A nanobody against a Eubacteriales RNA-binding protein

Our target is an RNA-binding protein from Eubacteriales, or possibly one domain of it: MAKIIDLKILPEYFSPVEKGVKKFEIRYNDRDYAVGDMLILREYDGECYTGRRVAVKITYIFNGGTYGVSDGYVILSIEKIKRRDRNVKKNN

Our starting binder is a nanobody, numbered sequentially along its chain: QVQLQESGGGLVQAGGSLRLSCAASGSIVSLYLTTWYRQAPGKQREWVATMTYSGDIDYASSVEGRFTLSRDNAKNTVYLQMNSLKPEDTAVYYCNLYDVYDDYWGQGTQVTVSS

In silico complex, binder last:
Amino acid sequence: MAKIIDLKILPEYFSPVEKGVKKFEIRYNDRDYAVGDMLILREYDGECYTGRRVAVKITYIFNGGTYGVSDGYVILSIEKIKRRDRNVKKNN
Amino acid sequence: QVQLQESGGGLVQAGGSLRLSCAASGSIVSLYLTTWYRQAPGKQREWVATMTYSGDIDYASSVEGRFTLSRDNAKNTVYLQMNSLKPEDTAVYYCNLYDVYDDYWGQGTQVTVSS
Repeated sequence: MAKIIDLKILPEYFSPVEKGVKKFEIRYNDRDYAVGDMLILREYDGECYTGRRVAVKITYIFNGGTYGVSDGYVILSIEKIKRRDRNVKKNN
Repeated sequence: QVQLQESGGGLVQAGGSLRLSCAASGSIVSLYLTTWYRQAPGKQREWVATMTYSGDIDYASSVEGRFTLSRDNAKNTVYLQMNSLKPEDTAVYYCNLYDVYDDYWGQGTQVTVSS
């Protein structure tokens, strides 16, 4: 079934994913990625986690070994998981 | 929907120990990251430690070897055991739960370490 996978992401790549501009991840496939898996991309500055993160779902996987992408690498198409709207309280 | 209660803070002398608790209640219990942060007056909030839902744990270098995360899934509670406390550990400690869709924060618990 679908997995939740935690991954480090450098700040320069975190920001475009959070803004919805960067819609892919390139990773060595050491996690057995599958379509429908969720990734929690945790911002890591090289020494510590900053506390920022963004959740995405894998929508398509391009397997490497062709088109200049090395064997063992994958390109993951990703879609941001929309945050849950907070409910407006009925009793104001 | 998820409510957090931090507890276990207090005043302790340097070299002492405290155990912080972060108890979660509500409709979300099994698919979340648990993170402790701390913030001293006039400073930026600092990441302390994270436990994933699978049980993997990361610590900030400033606390590694002294602090230990653990989890009691039956009680939906994560514990931060803090040993060998130093005055530099003085801060308000915050528990955060992240369930992919939202962040949930506790109100914080004060830890004060006197020299």

The site spans target strands and loops, with hydrophobic I40, A55 and I81 alongside positively charged R42, R53, R83 and R84. The binder's CDR3 reaches the hydrophobic group and most of those arginines, while CDR2 meets R42 and the framework meets target Y49 and G51. Every structure and binding outcome here is computed, and none is measured.

Trial 1. We begin with D58L and Y101M. In CDR2, D58 forms a salt bridge with target R42 and rests on Y49; in CDR3, Y101 lies against target I81 and R84. Relative to the start, the predicted interaction is much weaker. No reliable pose emerges, and losing either the charge or the ring could be responsible.

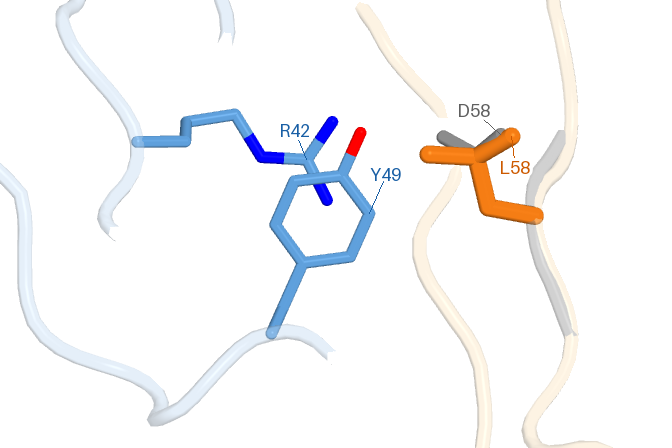
D58L overlaid on the earlier pose near target R42 and Y49, with the old side chain gray, the new one orange and target residues blue. These views use one predicted model apiece and draw its polar contacts as dashes; the text goes by what most predictions agree on, which may be fewer bonds.

Trial 2. Next come V100Q and D103Q, in CDR3. V100 touches target I40, A55 and I81, and D103 pairs with R53 and R83. The modelled interaction suffers badly. The binder's placement becomes uncertain, plausibly because one glutamine brings polarity to a greasy patch and the other removes a charge.

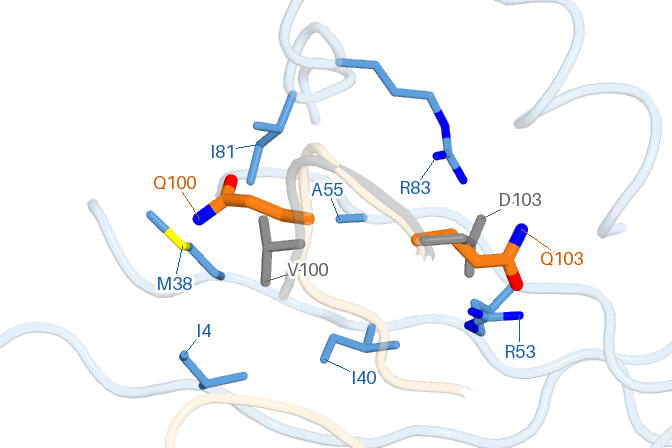
V100Q and D103Q overlaid on the earlier pose near target I40, R53, I81 and R83.

Trial 3. Take L33T and Y98F. L33, in CDR1, grazes target I40 and R53, while Y98, in CDR3, leans on both. The prediction is a probable wash, so the start remains the current lead. The pose shifts: T33 hydrogen-bonds to target D6, F98 adds contact with R42, and binder D58 trades R42 for K8. Gains and losses may cancel.

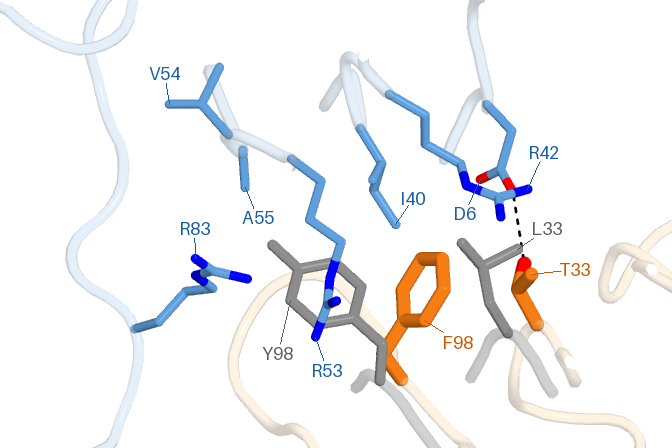
Y98F and L33T with target D6, I40, R42 and R53.

Trial 4. D58G and Y98P remove the acid paired with target R42 and the ring against I40 and R53. Compared with the current lead, they make predicted binding far weaker. There is no dependable pose; besides losing contacts, glycine may loosen the backbone and proline distort it.

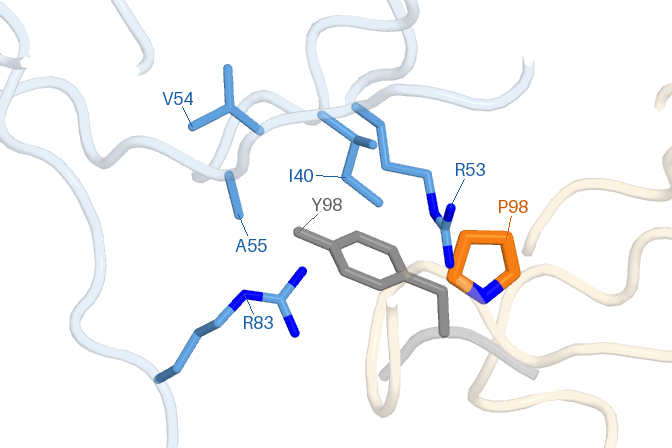
Y98P overlaid on the earlier pose near target I40 and R53.

Trial 5. Now consider L33Y and Y53S. L33 only brushes target I40 and R53, and the binder's Y53, in CDR2, has no lasting contact. The computed interaction benefits, and both substitutions enter the current lead. Y33 hydrogen-bonds to target D6 and packs against I40, while S53 stays unengaged. Tyrosine's ring and hydroxyl seem suited to this mixed surface, though serine may contribute.

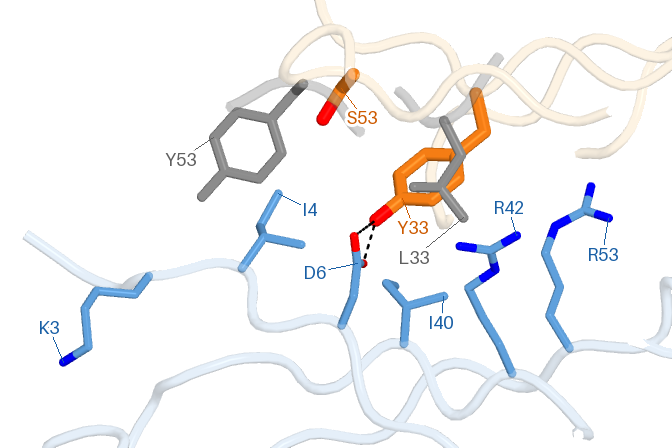
L33Y and Y53S with target I4, D6 and I40.

Trial 6. T35Q alters a CDR1 residue without a steady partner, and D103Y replaces the acid bridging target R53 and R83. The predicted effect is a probable, large impairment. No trustworthy pose results. Lost charge pairing would fit trial 2 as well, but the longer Q35 could also crowd its neighbours.

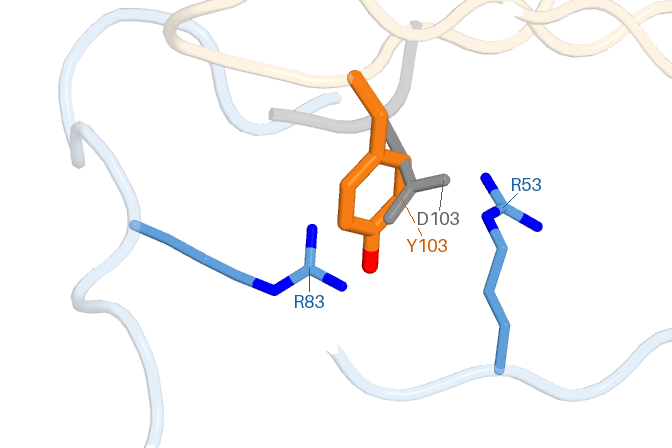
D103Y overlaid on the earlier pose near target R53 and R83.

Trial 7. We turn to Y101N and D102F. Y101 packs against target I81 and R84, and D102 now pairs with R84. Against the current lead, the modelled interaction is weaker. N101 keeps a backbone hydrogen bond to R84 but loses the packing, and F102 lies on R84 and R86 without a salt bridge. The new contacts apparently cannot make up for the old.

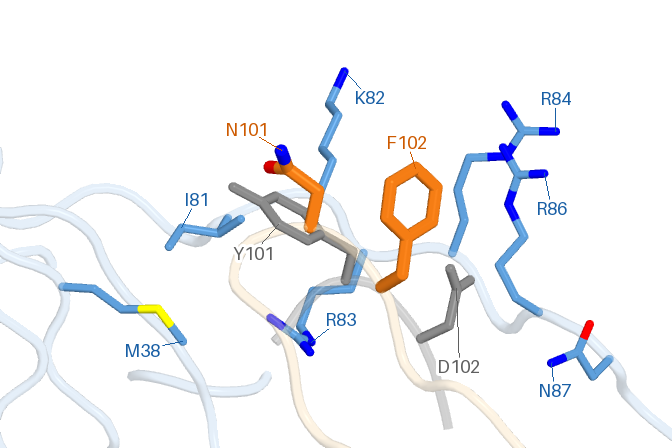
Y101N and D102F with target I81, R83, R84 and R86.

Trial 8. D58Y and Y98M change the partner of target R42 and the ring on R53. The predicted interaction suffers severely. The pose is unresolved, so we can only infer that tyrosine cannot supply the charge, or that methionine cannot replace a flat ring.

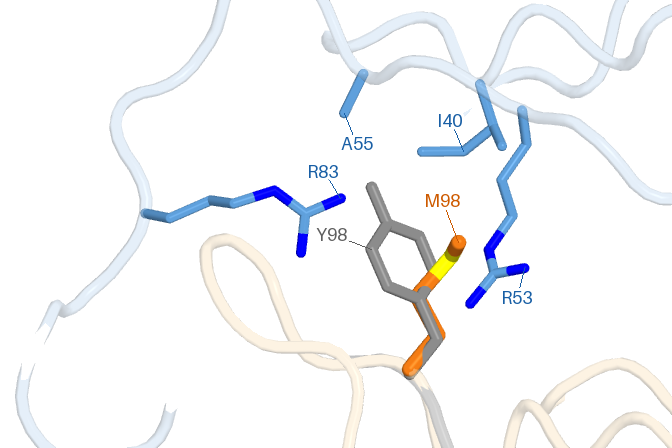
Y98M overlaid on the earlier pose near target I40 and R53.

Trial 9. Here are V100P and D102E. V100 currently touches target I81, and D102 pairs with R84. The computed verdict is a probable improvement, and both go forward. P100 nestles against target I4, M38 and I40, both new residues hydrogen-bond to R83 through backbone, and binder Y98 gains a hydrogen bond to the backbone of target A55. Proline may hold CDR3 in a fitting shape while glutamate preserves the charge.

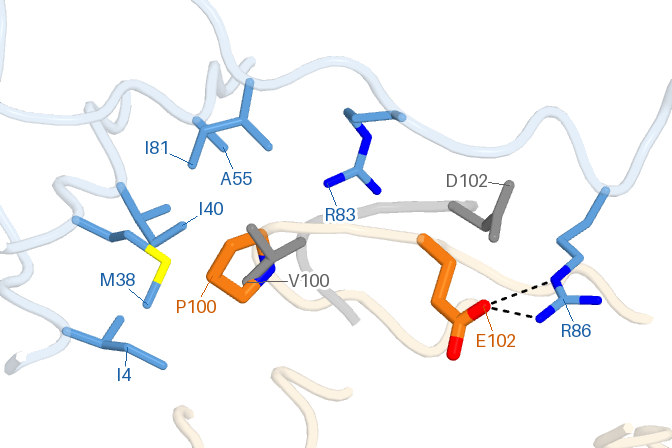
V100P and D102E with target I4, M38, I40 and R83.

Trial 10. D58N and Y101E replace the acid at target R42 and a ring now resting on M38 and I81. Relative to the current lead, predicted binding is much weaker. No pose is convincing. Asparagine keeps aspartate's shape without its charge, and glutamate probably sits poorly on hydrophobic neighbours.

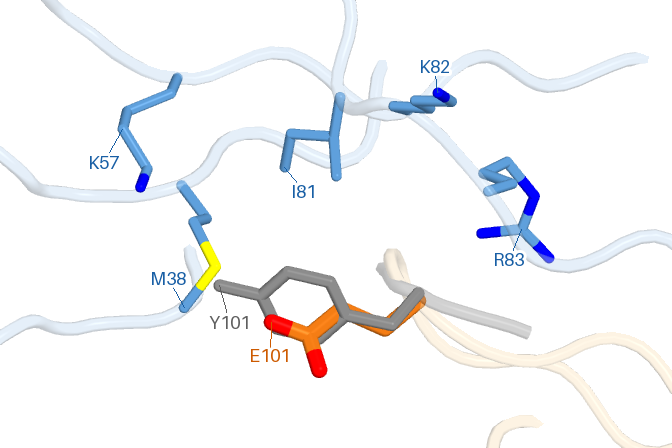
Y101E overlaid on the earlier pose near target M38 and I81.

Trial 11. Next are T35V and Y98A. T35 skims target R53, while Y98 contacts I40, R53, R83 and the A55 backbone. The modelled interaction suffers greatly. Without a reliable pose, the missing ring is the likelier cause, although valine is not cleared.

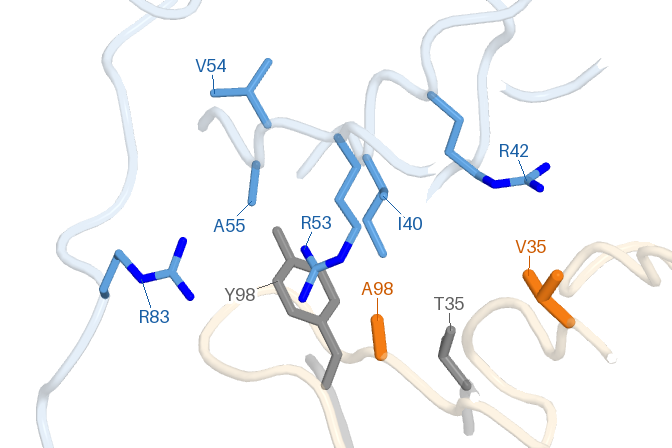
Y98A and T35V with target I40, R53, A55 and R83.

Trial 12. Y33E and P100V alter the tyrosine on target D6 and I40 and the proline on I4, M38 and I40. The prediction is a probable impairment. E33 pairs with target R42 and R53, but binder D58 loses its bridge to R42, and V100 keeps only I40. An added acid may simply compete for an arginine already in use.

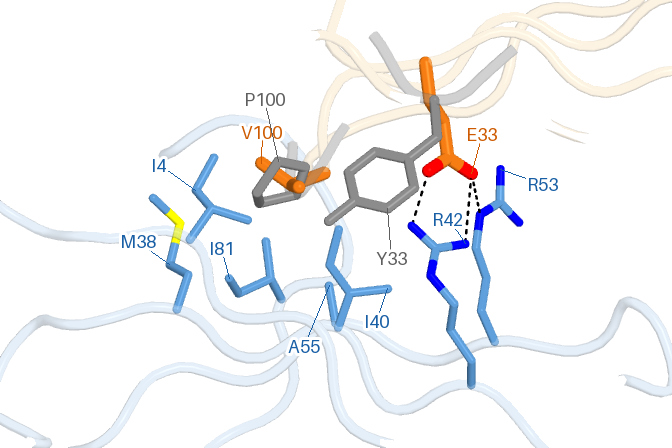
P100V and Y33E with target I40, R42 and R53.

Trial 13. P100V now comes with Y101F, changing the proline on target I4, M38 and I40 and the tyrosine on M38 and I81. They make the computed interaction far weaker than the current lead's. F101 still packs, but its backbone bond to R84 is gone, and binder Y98 again lets go of target A55. CDR3 may be seated less well, though the contacts do not fully explain so large a drop.

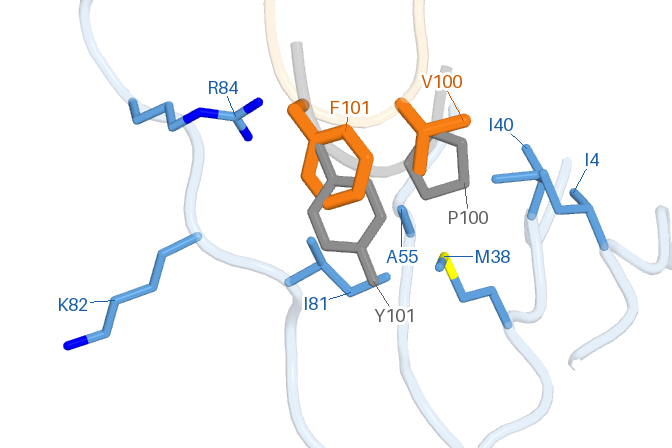
P100V and Y101F with target M38, I40, I81 and R84.

Trial 14. Consider I28D and T52I. I28, in CDR1, has no regular partner, and T52, in CDR2, lightly touches target D6 and R42. The predicted interaction benefits, and both join the current lead. I52 packs against D6 and binder Y33 gains contact with R42, suggesting a snugger fit. D28 stays unengaged, but its charge could suit this basic target.

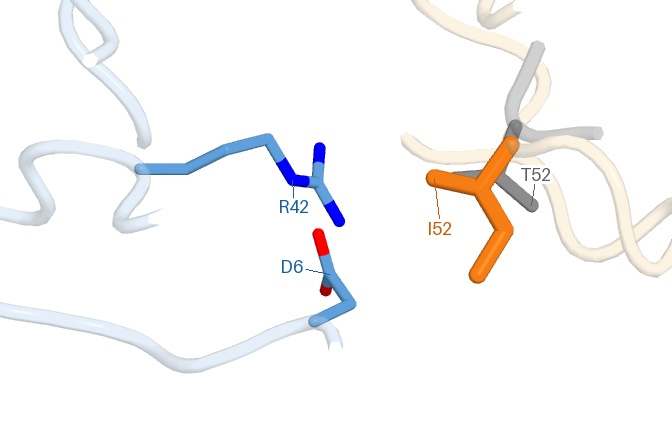
T52I with target D6 and R42.

Trial 15. D58E lengthens the acid paired with target R42, and E102Q neutralizes the one now paired with R84 and R86. The modelled result is a probable impairment. Both positions keep some packing but lose their salt bridges, which suggests that an acid needs the right reach as well as the charge.

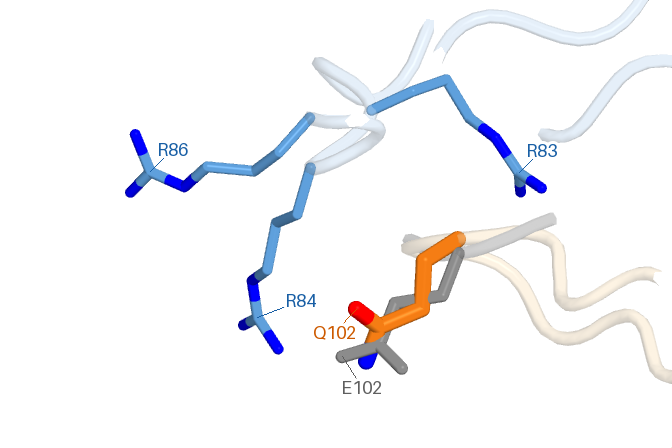
E102Q with target R83, R84 and R86.

Trial 16. Now take S53L and D99N. The binder's S53 has no stable contact, and D99, in CDR3, makes a backbone hydrogen bond with target R83. Relative to the current lead, predicted binding is stronger, and both are kept. L53 reaches target I4, while N99 only grazes R83. Extra hydrophobic contact may help, and D99 had already lost its salt bridge in trial 9.

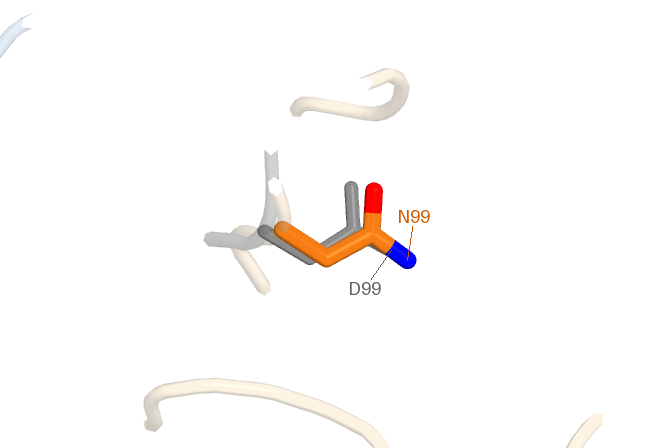
D99N, with no target residue close enough to be drawn.

Trial 17. Y33I and N96E change the tyrosine on target D6, I40 and R42, and the CDR3 asparagine hydrogen-bonded to R53. The computed interaction suffers heavily. I33 retains only I40, and E96 pairs with target R53 as binder D103 loses that bridge. As in trial 12, the tyrosine is gone and a new acid seems to displace an old one.

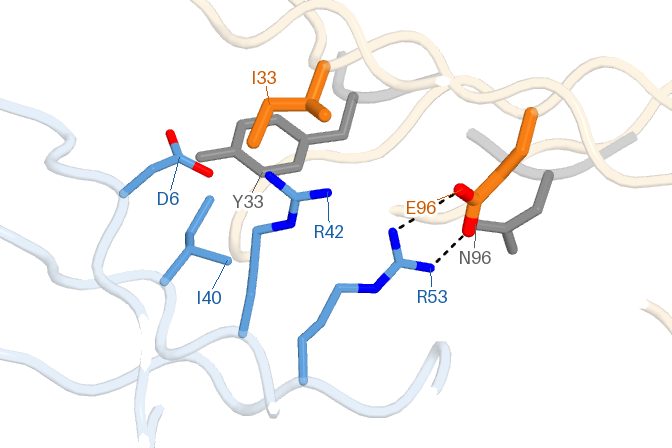
Y33I and N96E with target D6, I40, R42 and R53.

The best design overall comes from trial 16 and carries I28D, L33Y, T52I, Y53L, D99N, V100P and D102E. It is predicted to bind far better than the start, with a confidently modelled interface: QVQLQESGGGLVQAGGSLRLSCAASGSDVSLYYTTWYRQAPGKQREWVATMILSGDIDYASSVEGRFTLSRDNAKNTVYLQMNSLKPEDTAVYYCNLYNPYEDYWGQGTQVTVSS

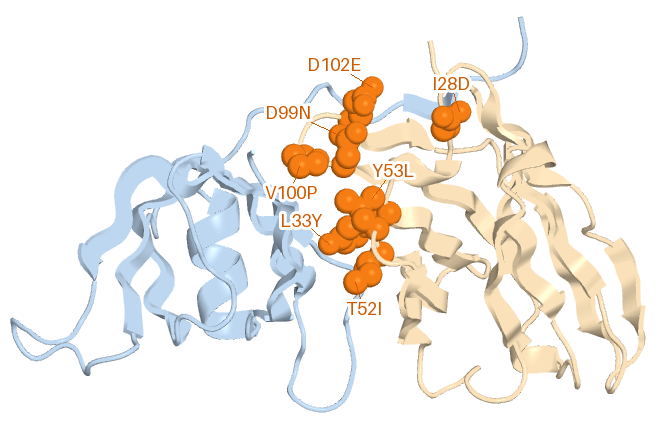
The final complex, with the target pale blue, the binder pale orange and side chains that differ from the start as orange spheres.

So what does this target want? Substitutions always came in pairs, so each preference is an inference. The predictions favor well-placed binder acids: D58 for target R42, E102 for R84, and D103 for R53 and R83. They favor a hydrophobic CDR3 centre, with an aromatic ring at 98 against target I40 and R53, proline at 100 against I4, M38 and I40, and tyrosine at 101 against M38 and I81. Around it, they favor binder Y33 and I52 at target D6, L53 at I4 and a neutral N96 at R53, while framework Y37 and W47 hold the target loop from Y49 to G51.

The predictions discourage neutralizing those acids, lengthening D58, dropping the ring at 98, putting polar side chains at 100 or replacing Y101. They also discourage new acids at 33 or 96, which face arginines that already have partners.